# Reading mutations at a nanobody interface with a DUF370 protein

This site asks a binder to deal with greasy and charged surfaces side by side. Leucine, isoleucine and methionine side chains lie next to a helix bearing glutamate, lysine and arginine. Covering the nonpolar groups can be favorable, but a charge that loses its water usually needs a new partner.

The target is a DUF370 domain-containing protein from Bacillota, and the binder is a nanobody. All structures and outcomes here come from computation, and none is a laboratory measurement.

Target sequence: MYIHLGNEISVSDKCVTGIFDLENTTIGKATKEFLERAEREKRVVNVSYEMPKSFIVCNERGREVVYISQISVATLRKRANTLF

Starting nanobody: EVQLQASGGGLVQAGGSLRLSCAASGRTSRVHMMAWFRQAPGKEREFVTAIHRLLGSTSYTDSVKGRFTISRDNAKNTVYLEMNSLKPEDTAVYYCATATTFSFRISARPGEYQYWGQGTQVTVSS

Structure prediction before any mutation:
């Protein structure tokens, strides 16, 4: 089962370890460092280069990948729940 | 298309203070990073400081740390540069710049910034 992240990019819900808000939350220091490190290590997939609303952490065959999406966390969580 | 207007420059004595502002207009929804660069006569443009609109992260070149402070007003699409303890070496044209290709990391590289203001002159006398 797949969760659509935008721009015809989808991820298997089995690989998703978390869906996180960038729009309506205070972003703590640890989260900033995590995102900056993931980008430096080329583990970020930009669904588009627009200002994001969410990031999605996946384990893809033992590699942690971070997708950034312009789709809200509420919408993504609804999509994940609808698949069940 | 982003337009940037820098203001607040002027002549000040060494040890003095100035506050610069840079207002962004146009298609500002993609603006995720705003930076100040400066260029002294006969020198290359150099990075001074930047702030990430989403993360609030900041970076400063070493020569200004502790003296300069960048801040933002996201509702007005404006950043401010508070400059204290000014030195004659700070004399330059100060340019604001913005990045619209999203990244989590602050860049000191001019090539990562898509839009540039006209600049404002800061002159620090001895």
């Amino acid at each position: 089962m797949y969760i659509h992240l935008g721009n015809e990019i989808s991820v298997s819900d089995k690989c998703v370890t978390g869906i996180f808000d960038l729009e309506n939350t205070t972003i703590g220091k640890a989260t900033k460092e995590f995102l900056e490190r993931a980008e430096r290590e080329k583990r970020v997939v930009n669904v588009s280069y627009e200002m994001p609303k969410s990031f999605i952490v996946c384990n893809e065959r033992g590699r942690e990948v971070v997708y950034i999406s312009q789709i809200s966390v509420a919408t993504l969580r609804k999509r994940a729940n609808t698949l069940f | 298309e982003v337009q940037l207007q820098a203001s607040g420059g002027g002549l000040v004595q060494a040890g003095g203070s100035l506050r610069l502002s840079c207002a962004a207009s146009g298609r500002t929804s993609r603006v995720h990073m705003m930076a100040w660069f400066r260029q002294a006569p006969g020198k290359e443009r150099e990075f001074v400081t930047a702030i990430h609109r989403l993360l609030g992260s900041t970076s400063y070149t070493d020569s200004v740390k502790g003296r300069f402070t960048i801040s933002r007003d996201n509702a007005k699409n404006t950043v401010y540069l508070e400059m204290n303890s000014l030195k004659p070496e700070d004399t330059a044209v100060y340019y604001c710049a913005t990045a619209t290709t999203f990244s989590f990391r602050i860049s000191a590289r001019p090539g990562e910034y898509q839009y540039w203001g006209q600049g404002t002159q800061v002159t620090v006398s001895s």

Residues are numbered sequentially along each chain, without an antibody numbering scheme. At the start, the binder's CDR1 reaches target E50 and M51. Its CDR2 spans target L22, I27, M51 and P52 and the helix at K32 and E36. Its CDR3 runs from target Y49 across I68 and V44 to the helical residues L35, E36, E39 and R40.

Each mutant is made from, and compared with, the best design so far, called the template.

## V to I at position 31, L to E at position 54

With these mutations in CDR1 and CDR2, the mutant is far inferior by the score, and the template stays. Binder V31 only grazes target M51, whereas L54 nestles among target L22, I27, M51 and P52. The mutant cannot be placed reliably on the target, so its contacts are unknown. Burying a carboxylate among nonpolar groups is a plausible cost, though the two mutations are not separated.

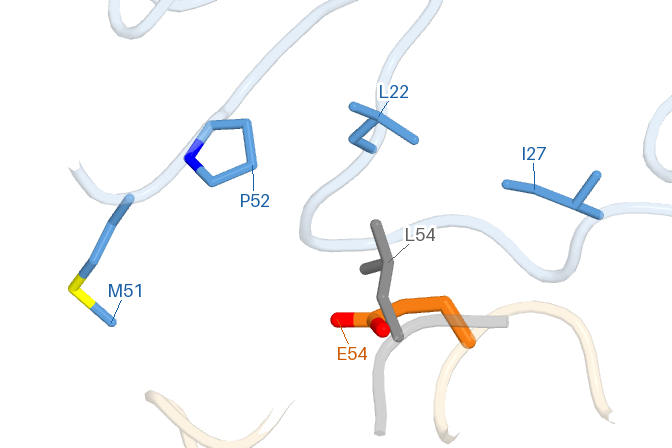
Binder L to E at position 54 beside target L22, I27, M51 and P52, with the old side chain gray, the new one orange and target residues blue. Here and below, any dashes link polar atoms that lie close in one sampled model; only those that persist from model to model count as bonds in the text.

## F to K at position 102, R to T at position 105

This CDR3 pair is inferior by the score and is dropped. Binder F102 lies against target Y49, M51, P52 and I68, and makes a backbone-to-backbone hydrogen bond with Y49. K102 loses that bond and touches only target N46 and Y49. Binder R105 runs along target E36, E39 and R40, while T105 just brushes E39. Both positions give up contact, so either could account for the decline.

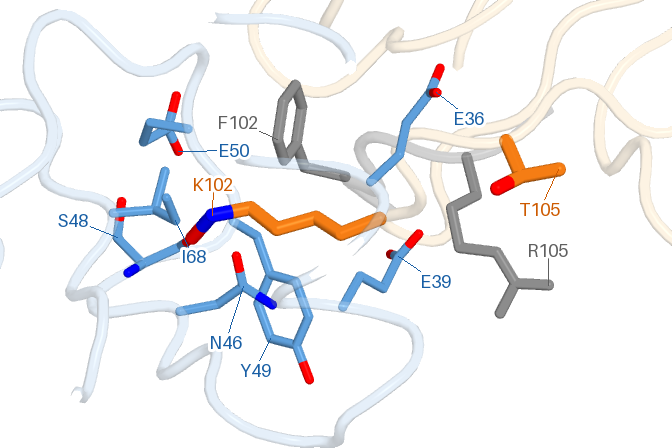
Binder F to K at position 102 and R to T at position 105, with target residues including E36, E39, N46, Y49 and I68.

## L to T at position 55, F to W at position 104

The score rates this mutant inferior, leaving the template unchanged. Binder L55 rests on target I27 and K32, and F104 sits among target L35, E36, E39, V44 and I68. No trustworthy complex emerges for the mutant. Threonine offers less nonpolar surface and tryptophan needs more room, but these remain possible explanations only.

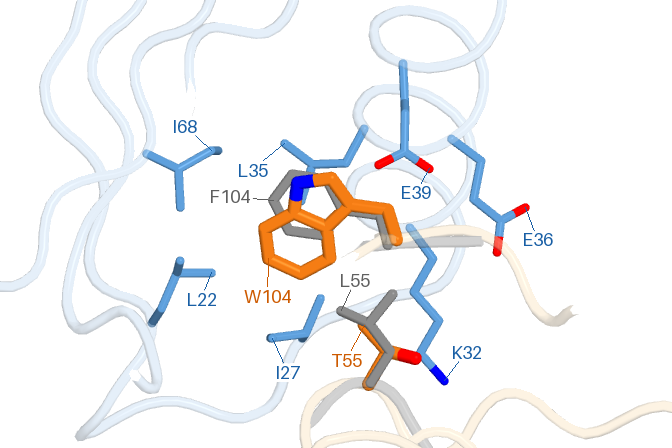
Binder L to T at position 55 and F to W at position 104, with target L22, I27, K32, L35, E36, E39 and I68.

## H to F at position 32

This CDR1 mutant is about level with the template by the score and is not kept. Binder H32 touches target M51, and F32 reaches E50 as well. Elsewhere, binder R30 gains contact with target Y49, but T101 loses it, L54 leaves target I27, and S57 loses its hydrogen bond to target E36. The gains and losses may simply cancel.

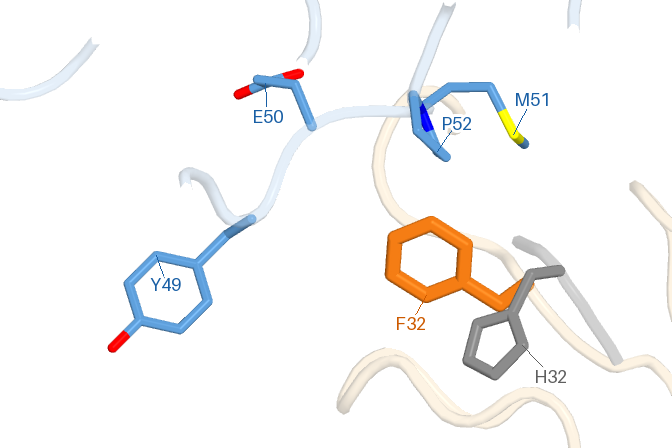
Binder H to F at position 32, with target Y49, E50, M51 and P52.

## R to N at position 105

Asparagine here is superior by the score, and this mutant becomes the template. Binder R105 lies along target E36 and E39, but also brings its positive charge close to target R40. N105 keeps the backbone hydrogen bond to E39 and adds hydrogen bonds to E39, R40 and the backbone of E36. Binder L55 also gains contact with target E36.

A neutral amide can both donate and accept hydrogen bonds, which suits a patch of mixed charge. The benefit probably combines these new bonds with relief of the repulsion.

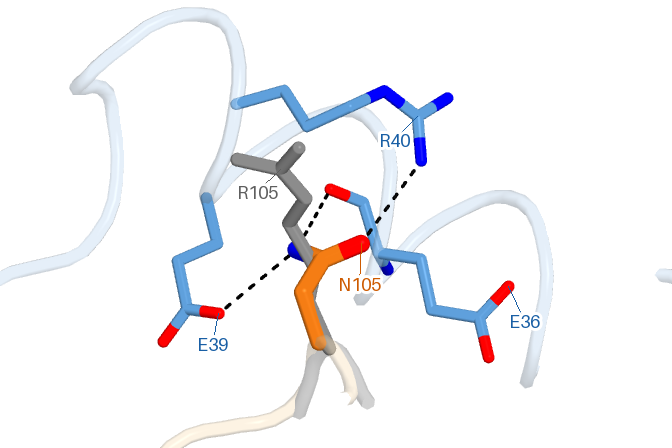
Binder R to N at position 105, with target E36, E39 and R40.

## L to F at position 55

By the score, the mutant is inferior, so leucine remains. Binder L55 touches target I27, K32 and E36, with a backbone hydrogen bond to K32. F55 additionally reaches target L35 but loses that bond. Binder R53 gains contact with target M51, while L54 leaves target P52 and S57 loses its bond to E36. In this template, the ring's extra reach apparently does not repay the adjustments around it.

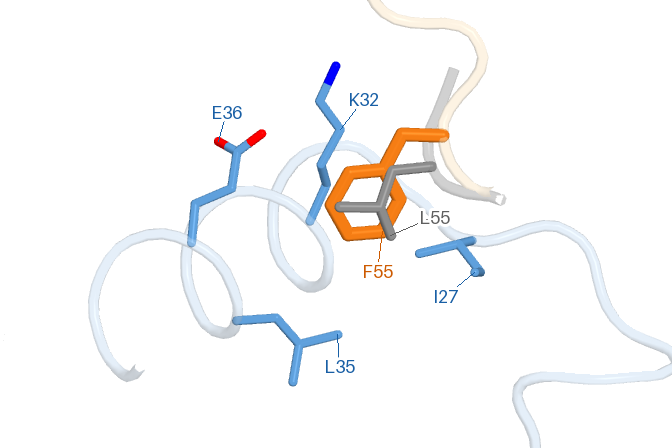
Binder L to F at position 55, with target I27, K32, L35 and E36.

## S to R at position 57

The score shows essentially no change, and the template keeps serine. Binder S57, in CDR2, hydrogen-bonds to target E36. R57 forms a salt bridge with that glutamate and also lies against target K32. A salt bridge need not outperform a hydrogen bond: here, the nearby lysine and the cost of ordering a long side chain may offset the attraction.

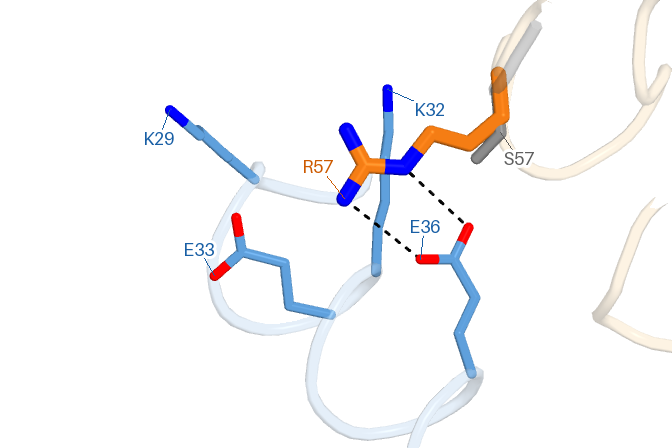
Binder S to R at position 57, with target K29, K32, E33 and E36.

## S to R at position 103

This mutant is superior by the score and takes over as the template. Binder S103, in CDR3, hydrogen-bonds to target E39, yet R103 makes only glancing contact with it. The contacts do not explain the gain. Longer-range attraction to the glutamate is one possibility.

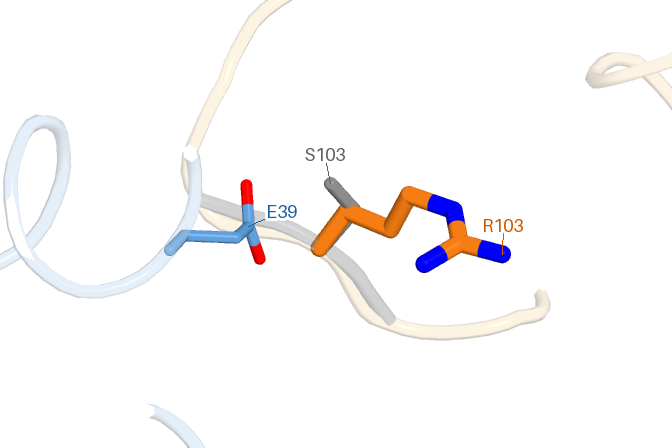
Binder S to R at position 103, with target E39.

## T to S at position 101, N to G at position 105

Together, these smaller residues are inferior by the score, and neither is kept. Binder T101 leans on target Y49, which S101 hardly reaches. G105 preserves the backbone hydrogen bond to target E39 but loses the rest of the asparagine's network with E36, E39 and R40. That loss is a likely contributor, although the missing methyl group at position 101 may matter too.

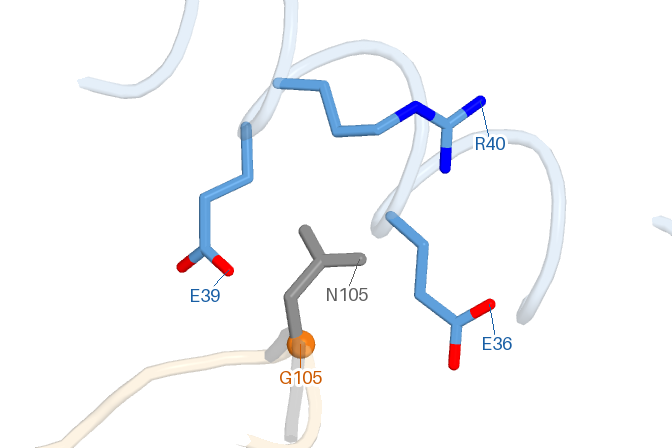
Binder N to G at position 105, with target E36, E39 and R40.

## L to I at position 54, F to Y at position 104

The mutant comes out far inferior by the score and is discarded. In the template, binder L54 fits among target L22, I27, M51 and P52, while F104 contacts target L22, L35, E36, E39, V44 and I68. The mutant's position on the target is too uncertain to inspect. Isoleucine branches closer to the backbone, and tyrosine adds a hydroxyl that needs space and a partner. Either conservative change could upset a close fit.

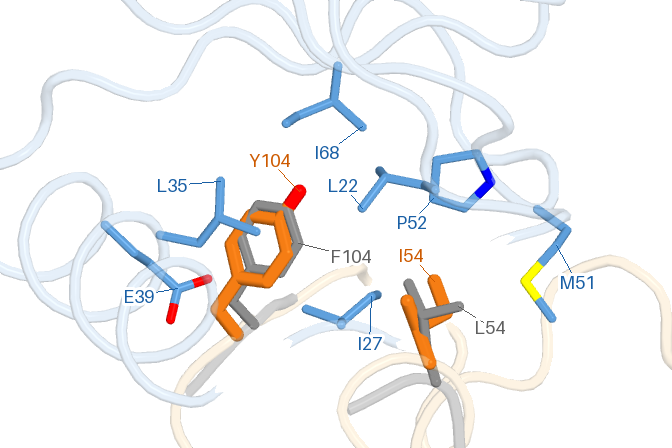
Binder L to I at position 54 and F to Y at position 104, with target L22, I27, L35, E39, M51, P52 and I68.

## R to N at position 30, L to F at position 55

This pair proves superior by the score, and both mutations enter the template. Binder R30 forms a salt bridge with target E50. N30 still touches E50 but trades the bridge for a hydrogen bond to the backbone of target M51. F55 again reaches target L35 at the expense of the backbone bond to K32.

Around them, binder R53, S57 and R103 gain contact with target M51, K32 and E39, respectively. Binder H32 leaves M51, L54 leaves P52, and S57 loses its bond to E36. Since F55 alone was inferior in an earlier template, either N30 or the changed surroundings may make the difference.

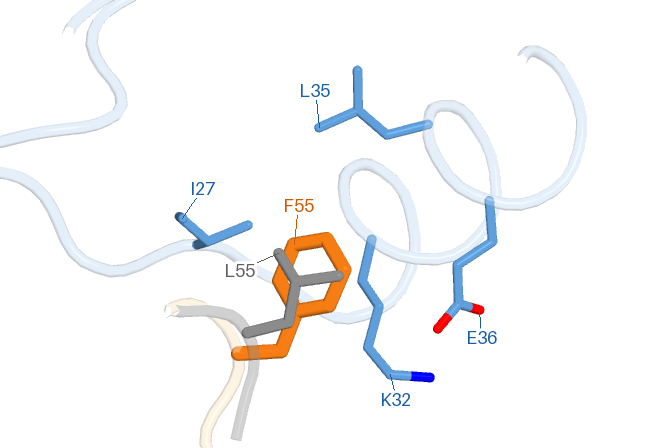
Binder L to F at position 55, with target I27, K32, L35 and E36.

## F to I at position 104, N to Y at position 105

Far inferior by the score, this mutant does not replace the template. Binder I104 retains most of the phenylalanine's neighbors but falls short of target I68. Y105 touches target E39 and keeps the backbone bond to it, yet loses the other hydrogen bonds to E36, E39 and R40. Binder F102 also leaves target M51. Poorer nonpolar filling and a broken polar network could both contribute.

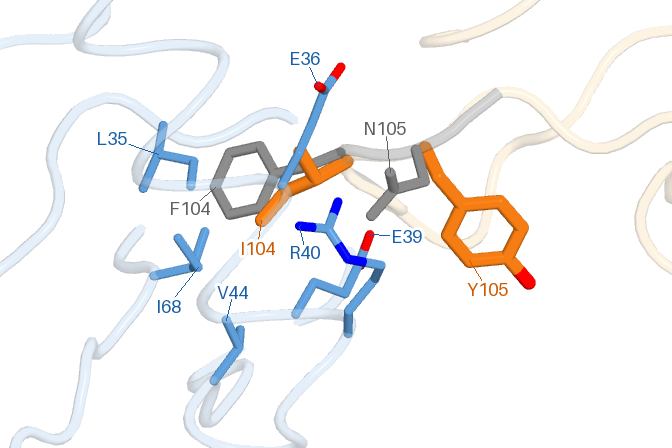
Binder F to I at position 104 and N to Y at position 105, with target L35, E36, E39, R40, V44 and I68.

## F to L at position 55

Restoring leucine leaves the score about the same, so the template retains F55. Binder L55 gives up target L35 and recovers the backbone bond to K32, while S57 regains its bond to target E36. The two arrangements appear comparable here. Because this mutant keeps N30, it suggests that R to N at position 30 supplies the paired mutant's gain, perhaps through its bond to the target backbone.

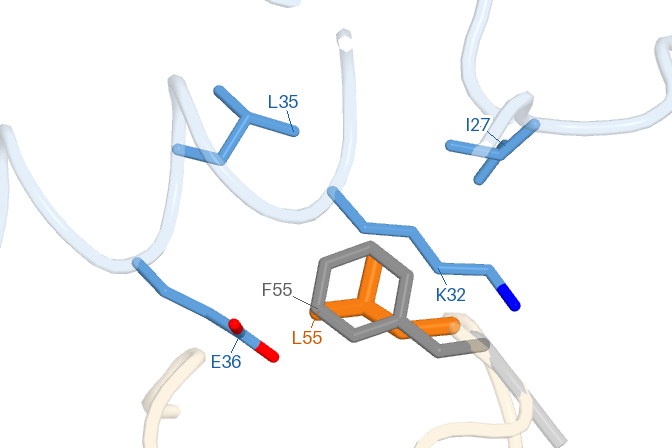
Binder F to L at position 55, with target I27, K32, L35 and E36.

## F to M at position 104

Methionine is inferior by the score and is not adopted. Binder M104 still touches target L35, E36, E39 and I68 and keeps the backbone bond to E39, but misses V44. Binder L54 also loses contact with target M51. This single mutation suggests that nonpolar character is not enough: a flexible chain seems to fill the space less well than a flat phenyl ring.

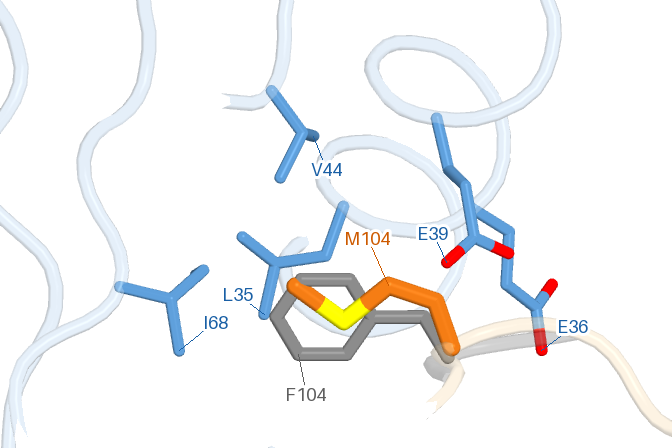
Binder F to M at position 104, with target L35, E36, E39, V44 and I68.

## R to L at position 103

The score places this mutant far below the template, which keeps arginine. Binder R103 now lies against target E39 and Y49. L103 instead touches target N46 and makes a backbone hydrogen bond to E39, and the whole binder shifts. Binder N30 loses both target E50 and its bond to M51, while L54 leaves L22. Position 103 may need a polar group near the glutamate, which serine and arginine offer and leucine lacks.

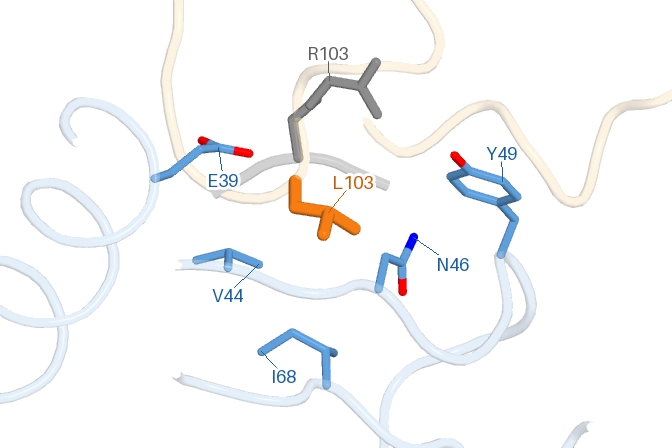
Binder R to L at position 103, with target E39, V44, N46, Y49 and I68.

## R to T at position 53

This CDR2 mutant is roughly equal by the score, and the template stands. Binder R53 rests against target M51, which T53 only skims. Binder H32 gains contact with M51, while L54 loses target L22. The arginine's contact seems dispensable, perhaps because H32 compensates.

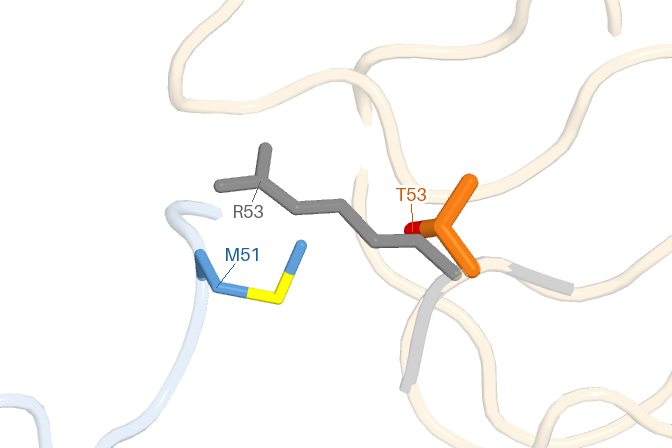
Binder R to T at position 53, with target M51.

## The resulting design

The best design carries R to N at position 30, L to F at position 55, S to R at position 103 and R to N at position 105. It is far superior to the starting nanobody by the score, and its interface is predicted with confidence.

Final nanobody: EVQLQASGGGLVQAGGSLRLSCAASGRTSNVHMMAWFRQAPGKEREFVTAIHRLFGSTSYTDSVKGRFTISRDNAKNTVYLEMNSLKPEDTAVYYCATATTFRFNISARPGEYQYWGQGTQVTVSS

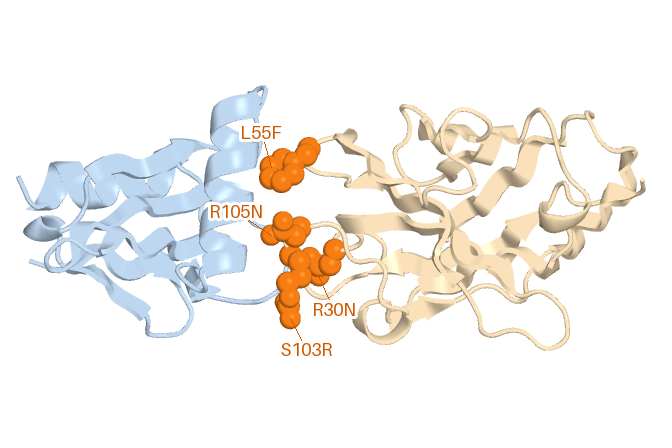
The whole final complex, with the target pale blue, the binder pale orange and side chains that differ from the start as orange spheres.

## What this target wants from a binder

The predictions favor a nonpolar core built from binder L54, F102 and F104. L54 covers target L22, I27 and M51. F102 joins target Y49, M51, P52 and I68, and F104 fills the space by target L35, V44 and I68. The case for F104 is the most direct, since the other two are changed only in paired mutants.

Around that core, the predictions favor particular polar groups. Asparagine at binder position 105 bonds with target E36, E39 and R40, and asparagine at position 30 reaches the backbone of target M51. Arginine is preferred at position 103, near target E39 and Y49, although the reason is uncertain. Binder positions 32, 53 and 57 tolerate the alternatives tried, and position 55 accepts leucine or phenylalanine in the final setting.

The predictions argue against leucine at binder position 103, methionine at 104 and a positive charge at 105 beside target R40. More tentatively, they discourage putting charges into the nonpolar core, reshaping its side chains or removing the hydrogen-bonding amide at position 105.